The starting design was a 78-residue minibinder that laid its first and third helices against a largely helical, hydrophobic surface of the nucleoid-associated protein Y981_01010.

Target: MMPDFMKKAQELQEKMAKIQEDAGSRTVEGSAGGKMVTVTVNGRMEVVSLRIEPAILKNEDPAFIEDLIVAALNDGLKKARDMMAQSLLEASGLPPGLGGFPGL

Starting design: SRFRGLTRAEKRRIFEENKDEIIRFFRENREQLLFFFKFFFGVPEERLEQMRHPERYGLDVDEVYFEQFERVLAVLAL

A model of the two together, with the target as the first chain:
Amino acid sequence: MMPDFMKKAQELQEKMAKIQEDAGSRTVEGSAGGKMVTVTVNGRMEVVSLRIEPAILKNEDPAFIEDLIVAALNDGLKKARDMMAQSLLEASGLPPGLGGFPGL
Amino acid sequence: SRFRGLTRAEKRRIFEENKDEIIRFFRENREQLLFFFKFFFGVPEERLEQMRHPERYGLDVDEVYFEQFERVLAVLAL
């Protein structure tokens, strides 16, 4: 049991270390309002950039723009989390699937 | 898998019999394992900080590492 556990745990740790090392260079795009606001988020959960369509800056009240920004950020952060969860699921040796690991 | 079907009592026995080696492995790979717990298990940042410094929060250090051991076993059982 214990030698086999240590071997497999070390193999898993090495895969995790690679994913963690690459996390900052992997990105997803979040959006709201049909891309009126878009954000880029990386695997370290850092917001890399934000784009607001210029027309809405001229034509919409600030509260509406703020709501779109929050929605786009939450969308981007969720996608980044899902991206990293999927990478870790693949490294764990589970079969590829339509959903992520349920958090057991 | 050799890890599938273990009861919690059996996991406890394995942990207690190999405690120093298991804890050493988790300490040597702390940040990689905490990253894994965060994204694979959804462990909240507050709990990750407790896992990083259990003595700072007055927690039972052995129990915190036993929880981590159980989580890794669950993955290896898949």
């Amino acid at each position: 049991m214990m030698p086999d556990f240590m071997k497999k745990a070390q193999e898993l740790q090495e895969k995790m270390a690679k994913i963690q090392e690459d996390a900052g260079s992997r990105t997803v795009e979040g959006s709201a309002g049909g891309k009126m606001v878009t954000v880029t988020v990386n695997g370290r959960m850092e917001v890399v950039s934000l784009r607001i369509e210029p027309a809405i800056l001229k034509n919409e009240d600030p509260a509406f723009i703020e709501d779109l920004i929050v929605a786009a950020l939450n969308d981007g952060l969720k996608k980044a989390r899902d991206m990293m969860a999927q990478s870790l699921l693949e490294a764990s040796g589970l079969p590829p699937g339509l959903g992520g690991f349920p958090g057991l | 898998s050799r890890f599938r079907g273990l009861t919690r009592a059996e996991k406890r026995r394995i942990f207690e019999e190999n405690k120093d080696e298991i804890i050493r492995f988790f300490r040597e790979n702390r940040e990689q394992l905490l990253f894994f717990f965060k994204f694979f298990f959804g462990v909240p940042e507050e709990r990750l900080e407790q896992m990083r410094h259990p003595e700072r929060y007055g927690l039972d250090v052995d129990e915190v590492y036993f929880e981590q051991f159980e989580r890794v076993l669950a993955v290896l059982a898949l």

The binder's first helix ran from target M2 and M6, past M16, to M84 and L88, while its third helix covered target F5 and L12. All structures and binding outcomes described here were computed, and none was measured.

## Round 1: F3Y and E21F

Binder F3, in the N-terminal loop, lay against target M1, D4, F5 and K8, while E21, in the first helix, met target M2 and M6. Together, F3Y and E21F reduced predicted binding. The complex could not be modelled reliably, and neither mutation could be blamed individually.

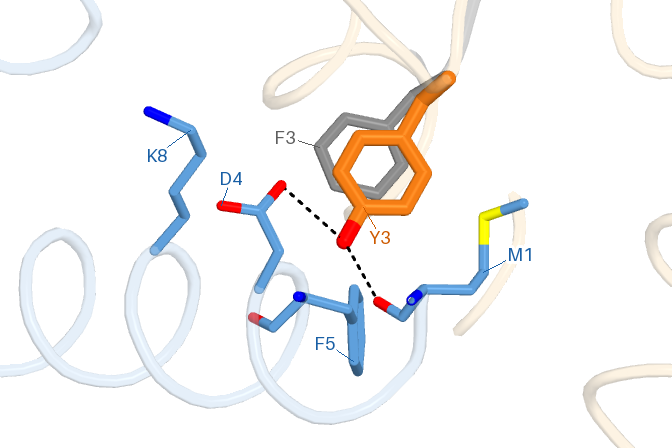
F3Y, with the old side chain in gray, the new one in orange, and target M1, D4, F5 and K8 in blue. Dashes in these pictures mark polar contacts in a single prediction; some don't hold up in repeat predictions, and the text doesn't count them.

## Round 2: F35N

F35N replaced a first-helix ring that contacted target Q20, M84 and L88. The mutation was predicted to be deleterious. No dependable placement emerged, but a small polar amide probably suited this mostly nonpolar patch poorly.

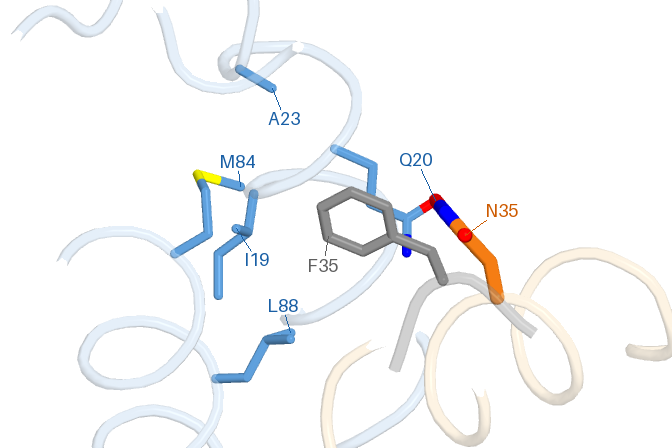
F35N among target I19, Q20, M84 and L88.

## Round 3: Q32N

Q32N shortened a first-helix side chain resting on target A17. Predicted binding was essentially unchanged, and the starting sequence remained the working design. Asparagine still reached A17, suggesting that either amide length would serve.

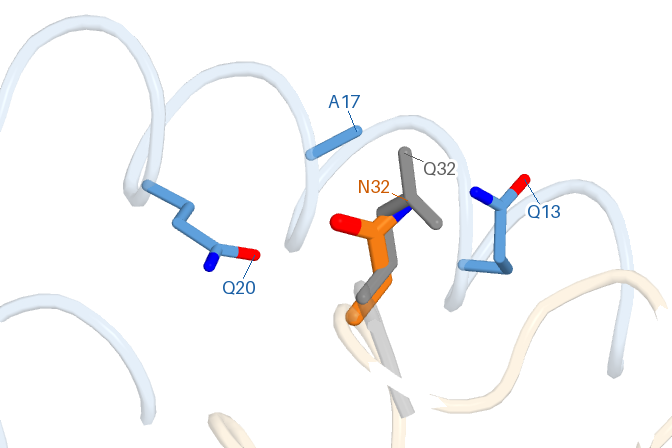
Q32N beside target Q13, A17 and Q20.

## Round 4: F36L and F40M

Further along the first helix, F36 touched target M16 and L88, and F40 touched target L88, L89, S92 and F101. With F36L and F40M, predicted binding improved, and this variant became the working design. L36 kept target M16, M40 kept its partners except S92, and binder Q32, F35 and F41 gained target Q13, I19 and F101, respectively. Slimmer hydrophobic side chains may have let the helix settle, although their separate effects were unresolved.

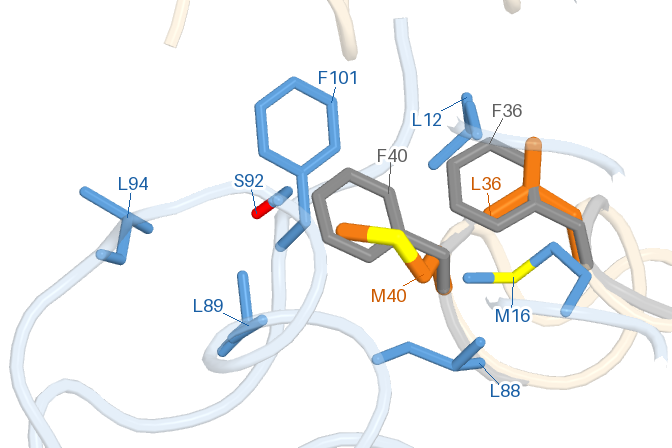
F36L and F40M with target M16, L88, L89, S92 and F101.

## Round 5: F41I

Binder F41, late in the first helix, contacted target loop residues F101 and L104. F41I was expected to reduce affinity. Isoleucine retained only L104, and binder M40 lost target L89, so the shorter, branched side chain may have lacked the ring's reach.

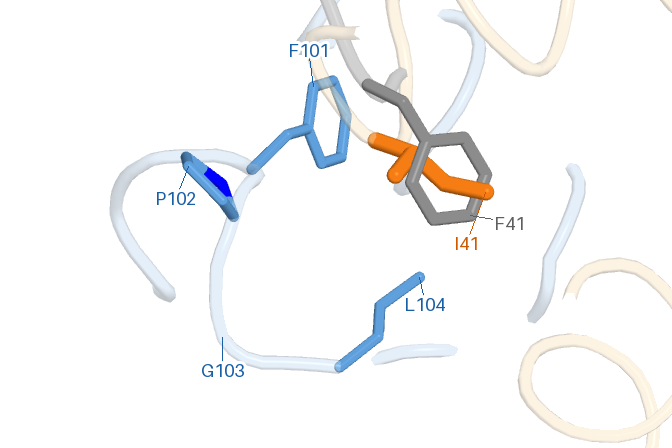
F41I next to target F101, P102, G103 and L104.

## Round 6: F3L and F41D

F3L removed the ring lying on target M1, D4, F5 and K8, and F41D removed the one on target F101 and L104. Predicted binding was reduced. L3 held only target M1, D41 made no consistent contact, and binder R2 parted from target D4. Lost hydrophobic coverage at either site could account for this.

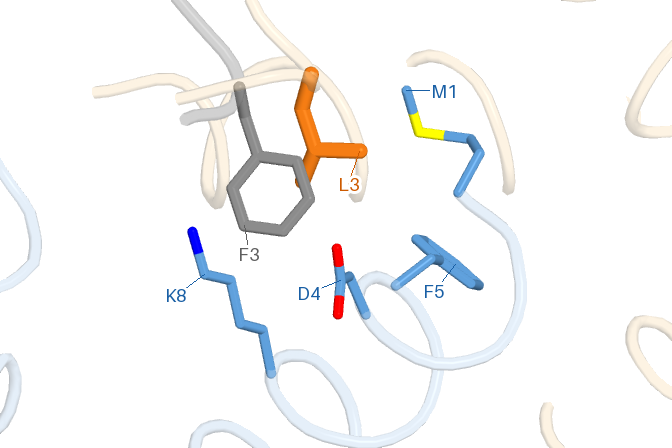
F3L against target M1, D4, F5 and K8.

## Round 7: K38F

K38F exchanged a first-helix lysine that only grazed target M45 and R81. It was predicted to be strongly beneficial and entered the working design. Yet F38 merely brushed target R81, and binder M40, F41 and L78 lost target F101, so the contacts did not explain the gain. Removing a positive charge near the arginine may have helped.

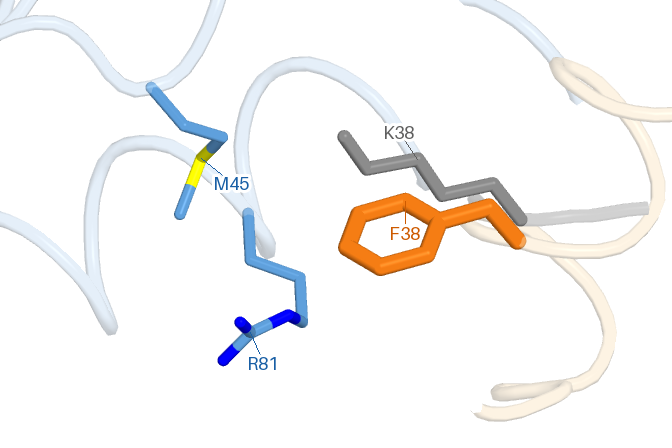
K38F near target M45 and R81.

## Round 8: R56E

R56E reversed the charge of a binder loop residue with no persistent target contact. The change was predicted to be neutral and was not retained. E56 also stayed clear of the target, the likely reason for its tolerance, although binder M40, F41 and L78 regained target F101.

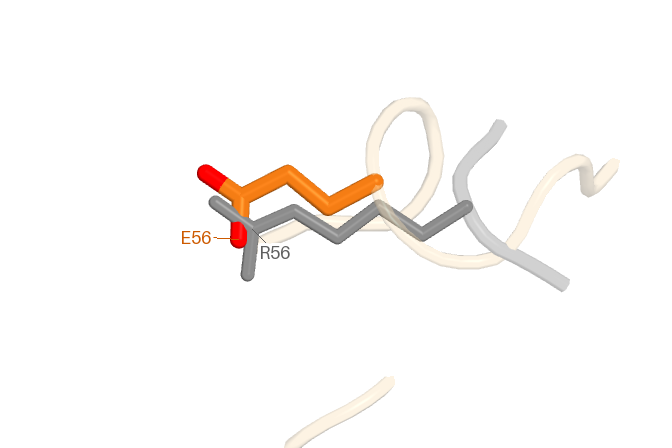
R56E, with no target residue near enough to be shown.

## Round 9: F35Y

Binder F35 now rested against target I19, Q20 and L88. Adding a hydroxyl through F35Y reduced predicted binding. Tyrosine kept Q20 but lost both aliphatic partners, perhaps because its polar tip was hard to accommodate there.

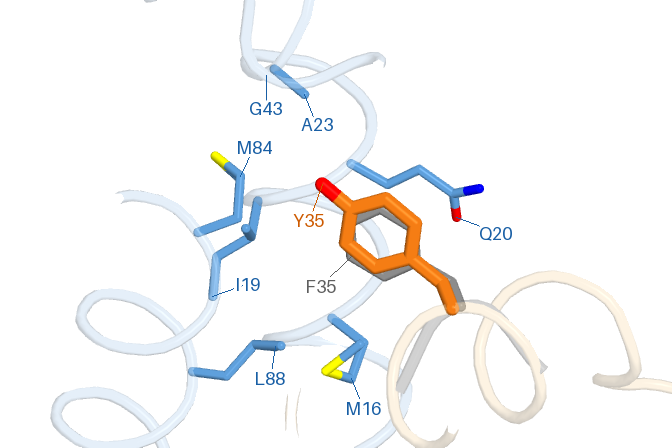
F35Y surrounded by target M16, I19, Q20, M84 and L88.

## Round 10: L33I

L33I altered a first-helix residue in only marginal contact with target M16. Predicted binding stayed about the same, so the working design kept leucine. Isoleucine was equally peripheral, which probably made its branching unimportant.

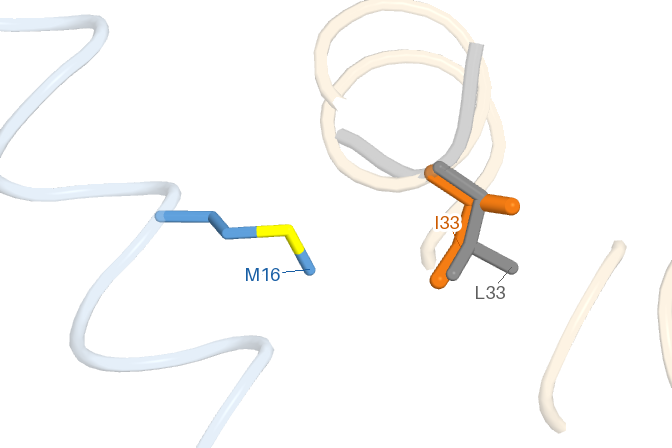
L33I near target M16.

## Round 11: F25L and F35H

In the first helix, F25 covered target M6, A9 and Q10, while F35 met target I19, Q20 and L88. Combining F25L with F35H was expected to reduce affinity sharply. The binder could no longer be placed with confidence. A smaller side chain at 25, a more polar ring at 35, or both may have been responsible.

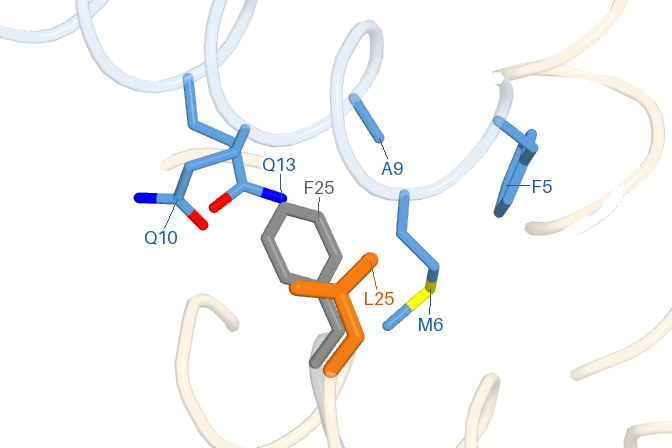
F25L facing target M6, A9 and Q10.

## Round 12: F39I

F39I replaced a first-helix ring that contacted target M45, R81, M84 and L88. Predicted binding improved greatly, and the mutation joined the working design. I39 lay against target M16, M84 and A85. Binder L36 gained target L12 and M40 gained target A85, while F35 gained target M16 and lost I19 and L88. The compact side chain apparently let the helix seat differently around target M16 and A85.

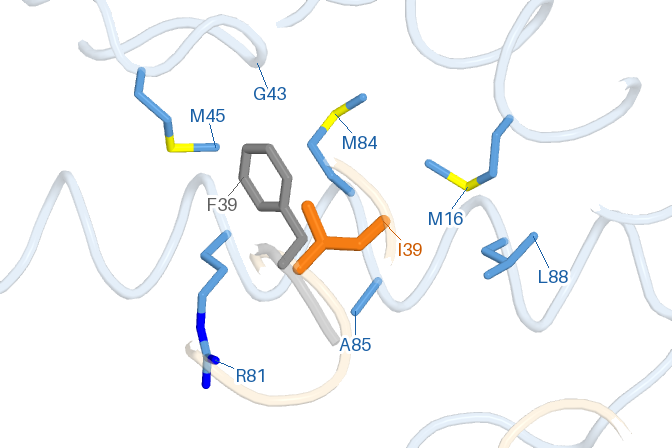
F39I amid target M16, M45, R81, M84, A85 and L88.

## Round 13: Q32Y and F41L

Binder Q32 spanned target Q13, M16 and A17, and F41 contacted target F101 and L104. Q32Y with F41L was predicted to be deleterious. Y32 added target Q20, but L41 lost target F101, and the hydrogen bonds from binder N29 to target Q13 and from the binder's F38 backbone to target R81 disappeared. Either added bulk at 32 or lost reach at 41 could have been the cause.

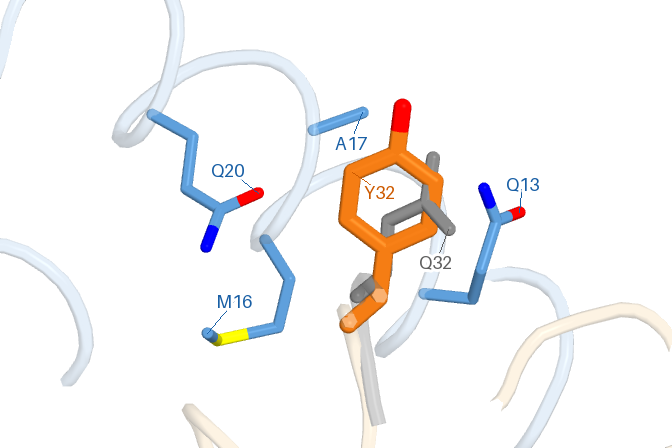
Q32Y alongside target Q13, M16, A17 and Q20.

## Round 14: F35N and F41M

F35N changed the residue touching target M16, Q20 and M84, and F41M the one touching target F101 and L104. The pair reduced predicted binding. M41 preserved its partners, whereas N35 traded its packing for a hydrogen bond to target Q20. That exchange was plausibly costly, given round 2, though the methionine may also have contributed.

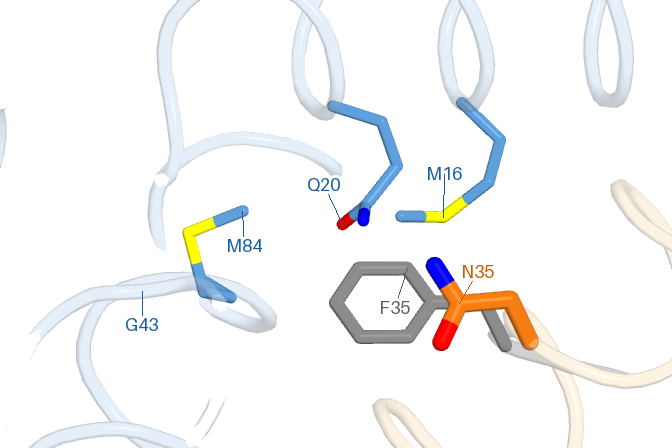
F35N with target M16, Q20, G43 and M84.

## Round 15: I22E

I22E put a carboxylate at a first-helix position that had rested on target M2. Predicted binding was greatly reduced. E22 contacted target F5 instead, binder F3 and L6 lost target M1, and binder N18 lost target M2. The charge probably disturbed the nonpolar cluster around the target's N-terminus.

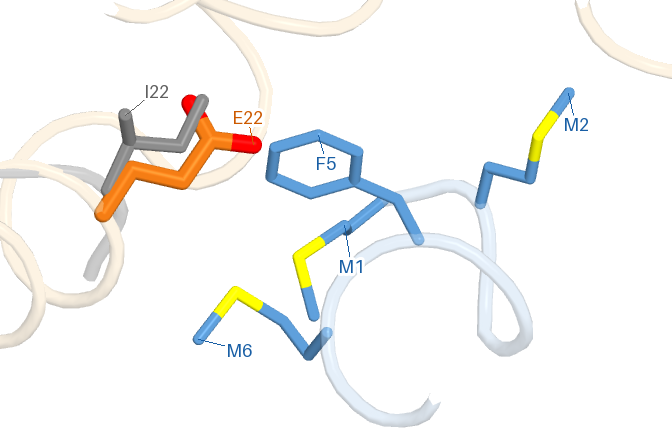
I22E beside target M1, M2, F5 and M6.

## Round 16: F25L and F35Y

Binder F25 still covered target M6, A9 and Q10, and F35 met target M16, Q20 and M84. Together, F25L and F35Y were expected to reduce affinity. L25 kept only target M6. Y35 retained its partners and hydrogen-bonded to the backbone of target G43, but binder I39 lost target M16. The new bond seemingly did not offset the lost packing.

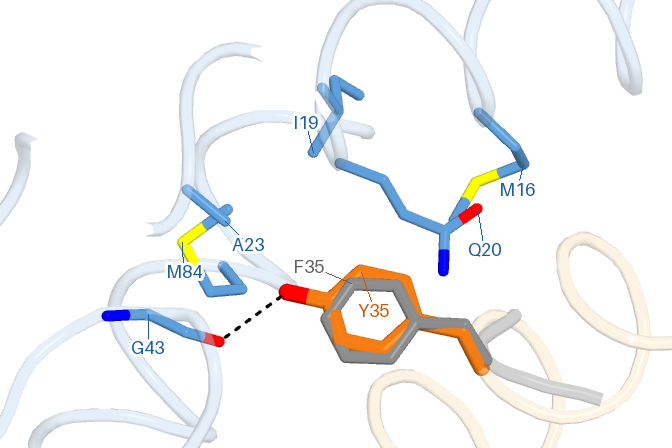
F35Y among target M16, Q20, G43 and M84.

## The resulting design

The best design was that of round 12, which carried F36L, K38F, F39I and F40M and was predicted to bind far better than the start.

Final design: SRFRGLTRAEKRRIFEENKDEIIRFFRENREQLLFLFFIMFGVPEERLEQMRHPERYGLDVDEVYFEQFERVLAVLAL

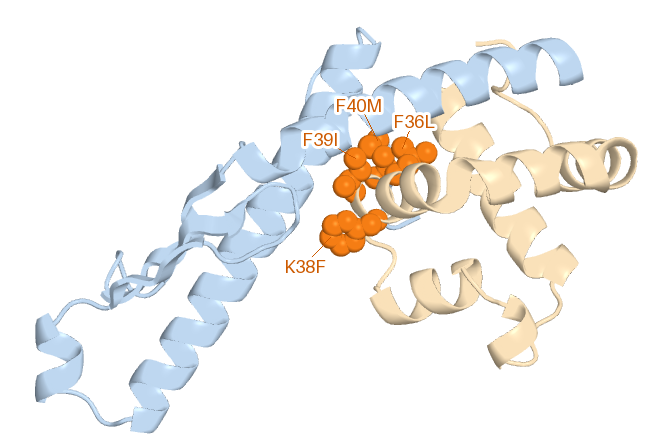
The final complex, with the target in pale blue, the binder in pale orange, and side chains that differ from the start as orange spheres.

Against this target, the predictions favor a long hydrophobic face with side-chain size matched to each site. Around the target's N-terminal helix, they favor nonpolar I22 on target M2 and support keeping the rings of binder F3 and F25, although those were changed only in paired mutations. Binder F69, V72, L73 and L76 covered target F5, and binder N29 hydrogen-bonded to target Q13, but these positions were not varied.

Toward target M16, M84 and A85, the predictions favor phenylalanine at binder position 35, compact isoleucine at 39, and leucine and methionine together at 36 and 40. They also prefer phenylalanine to lysine at 38, near target R81, and phenylalanine at 41 for target F101 and L104. They disfavor a negative charge at 22, polar groups at 35 and loss of the ring at 41, even when the resulting design gains a hydrogen bond.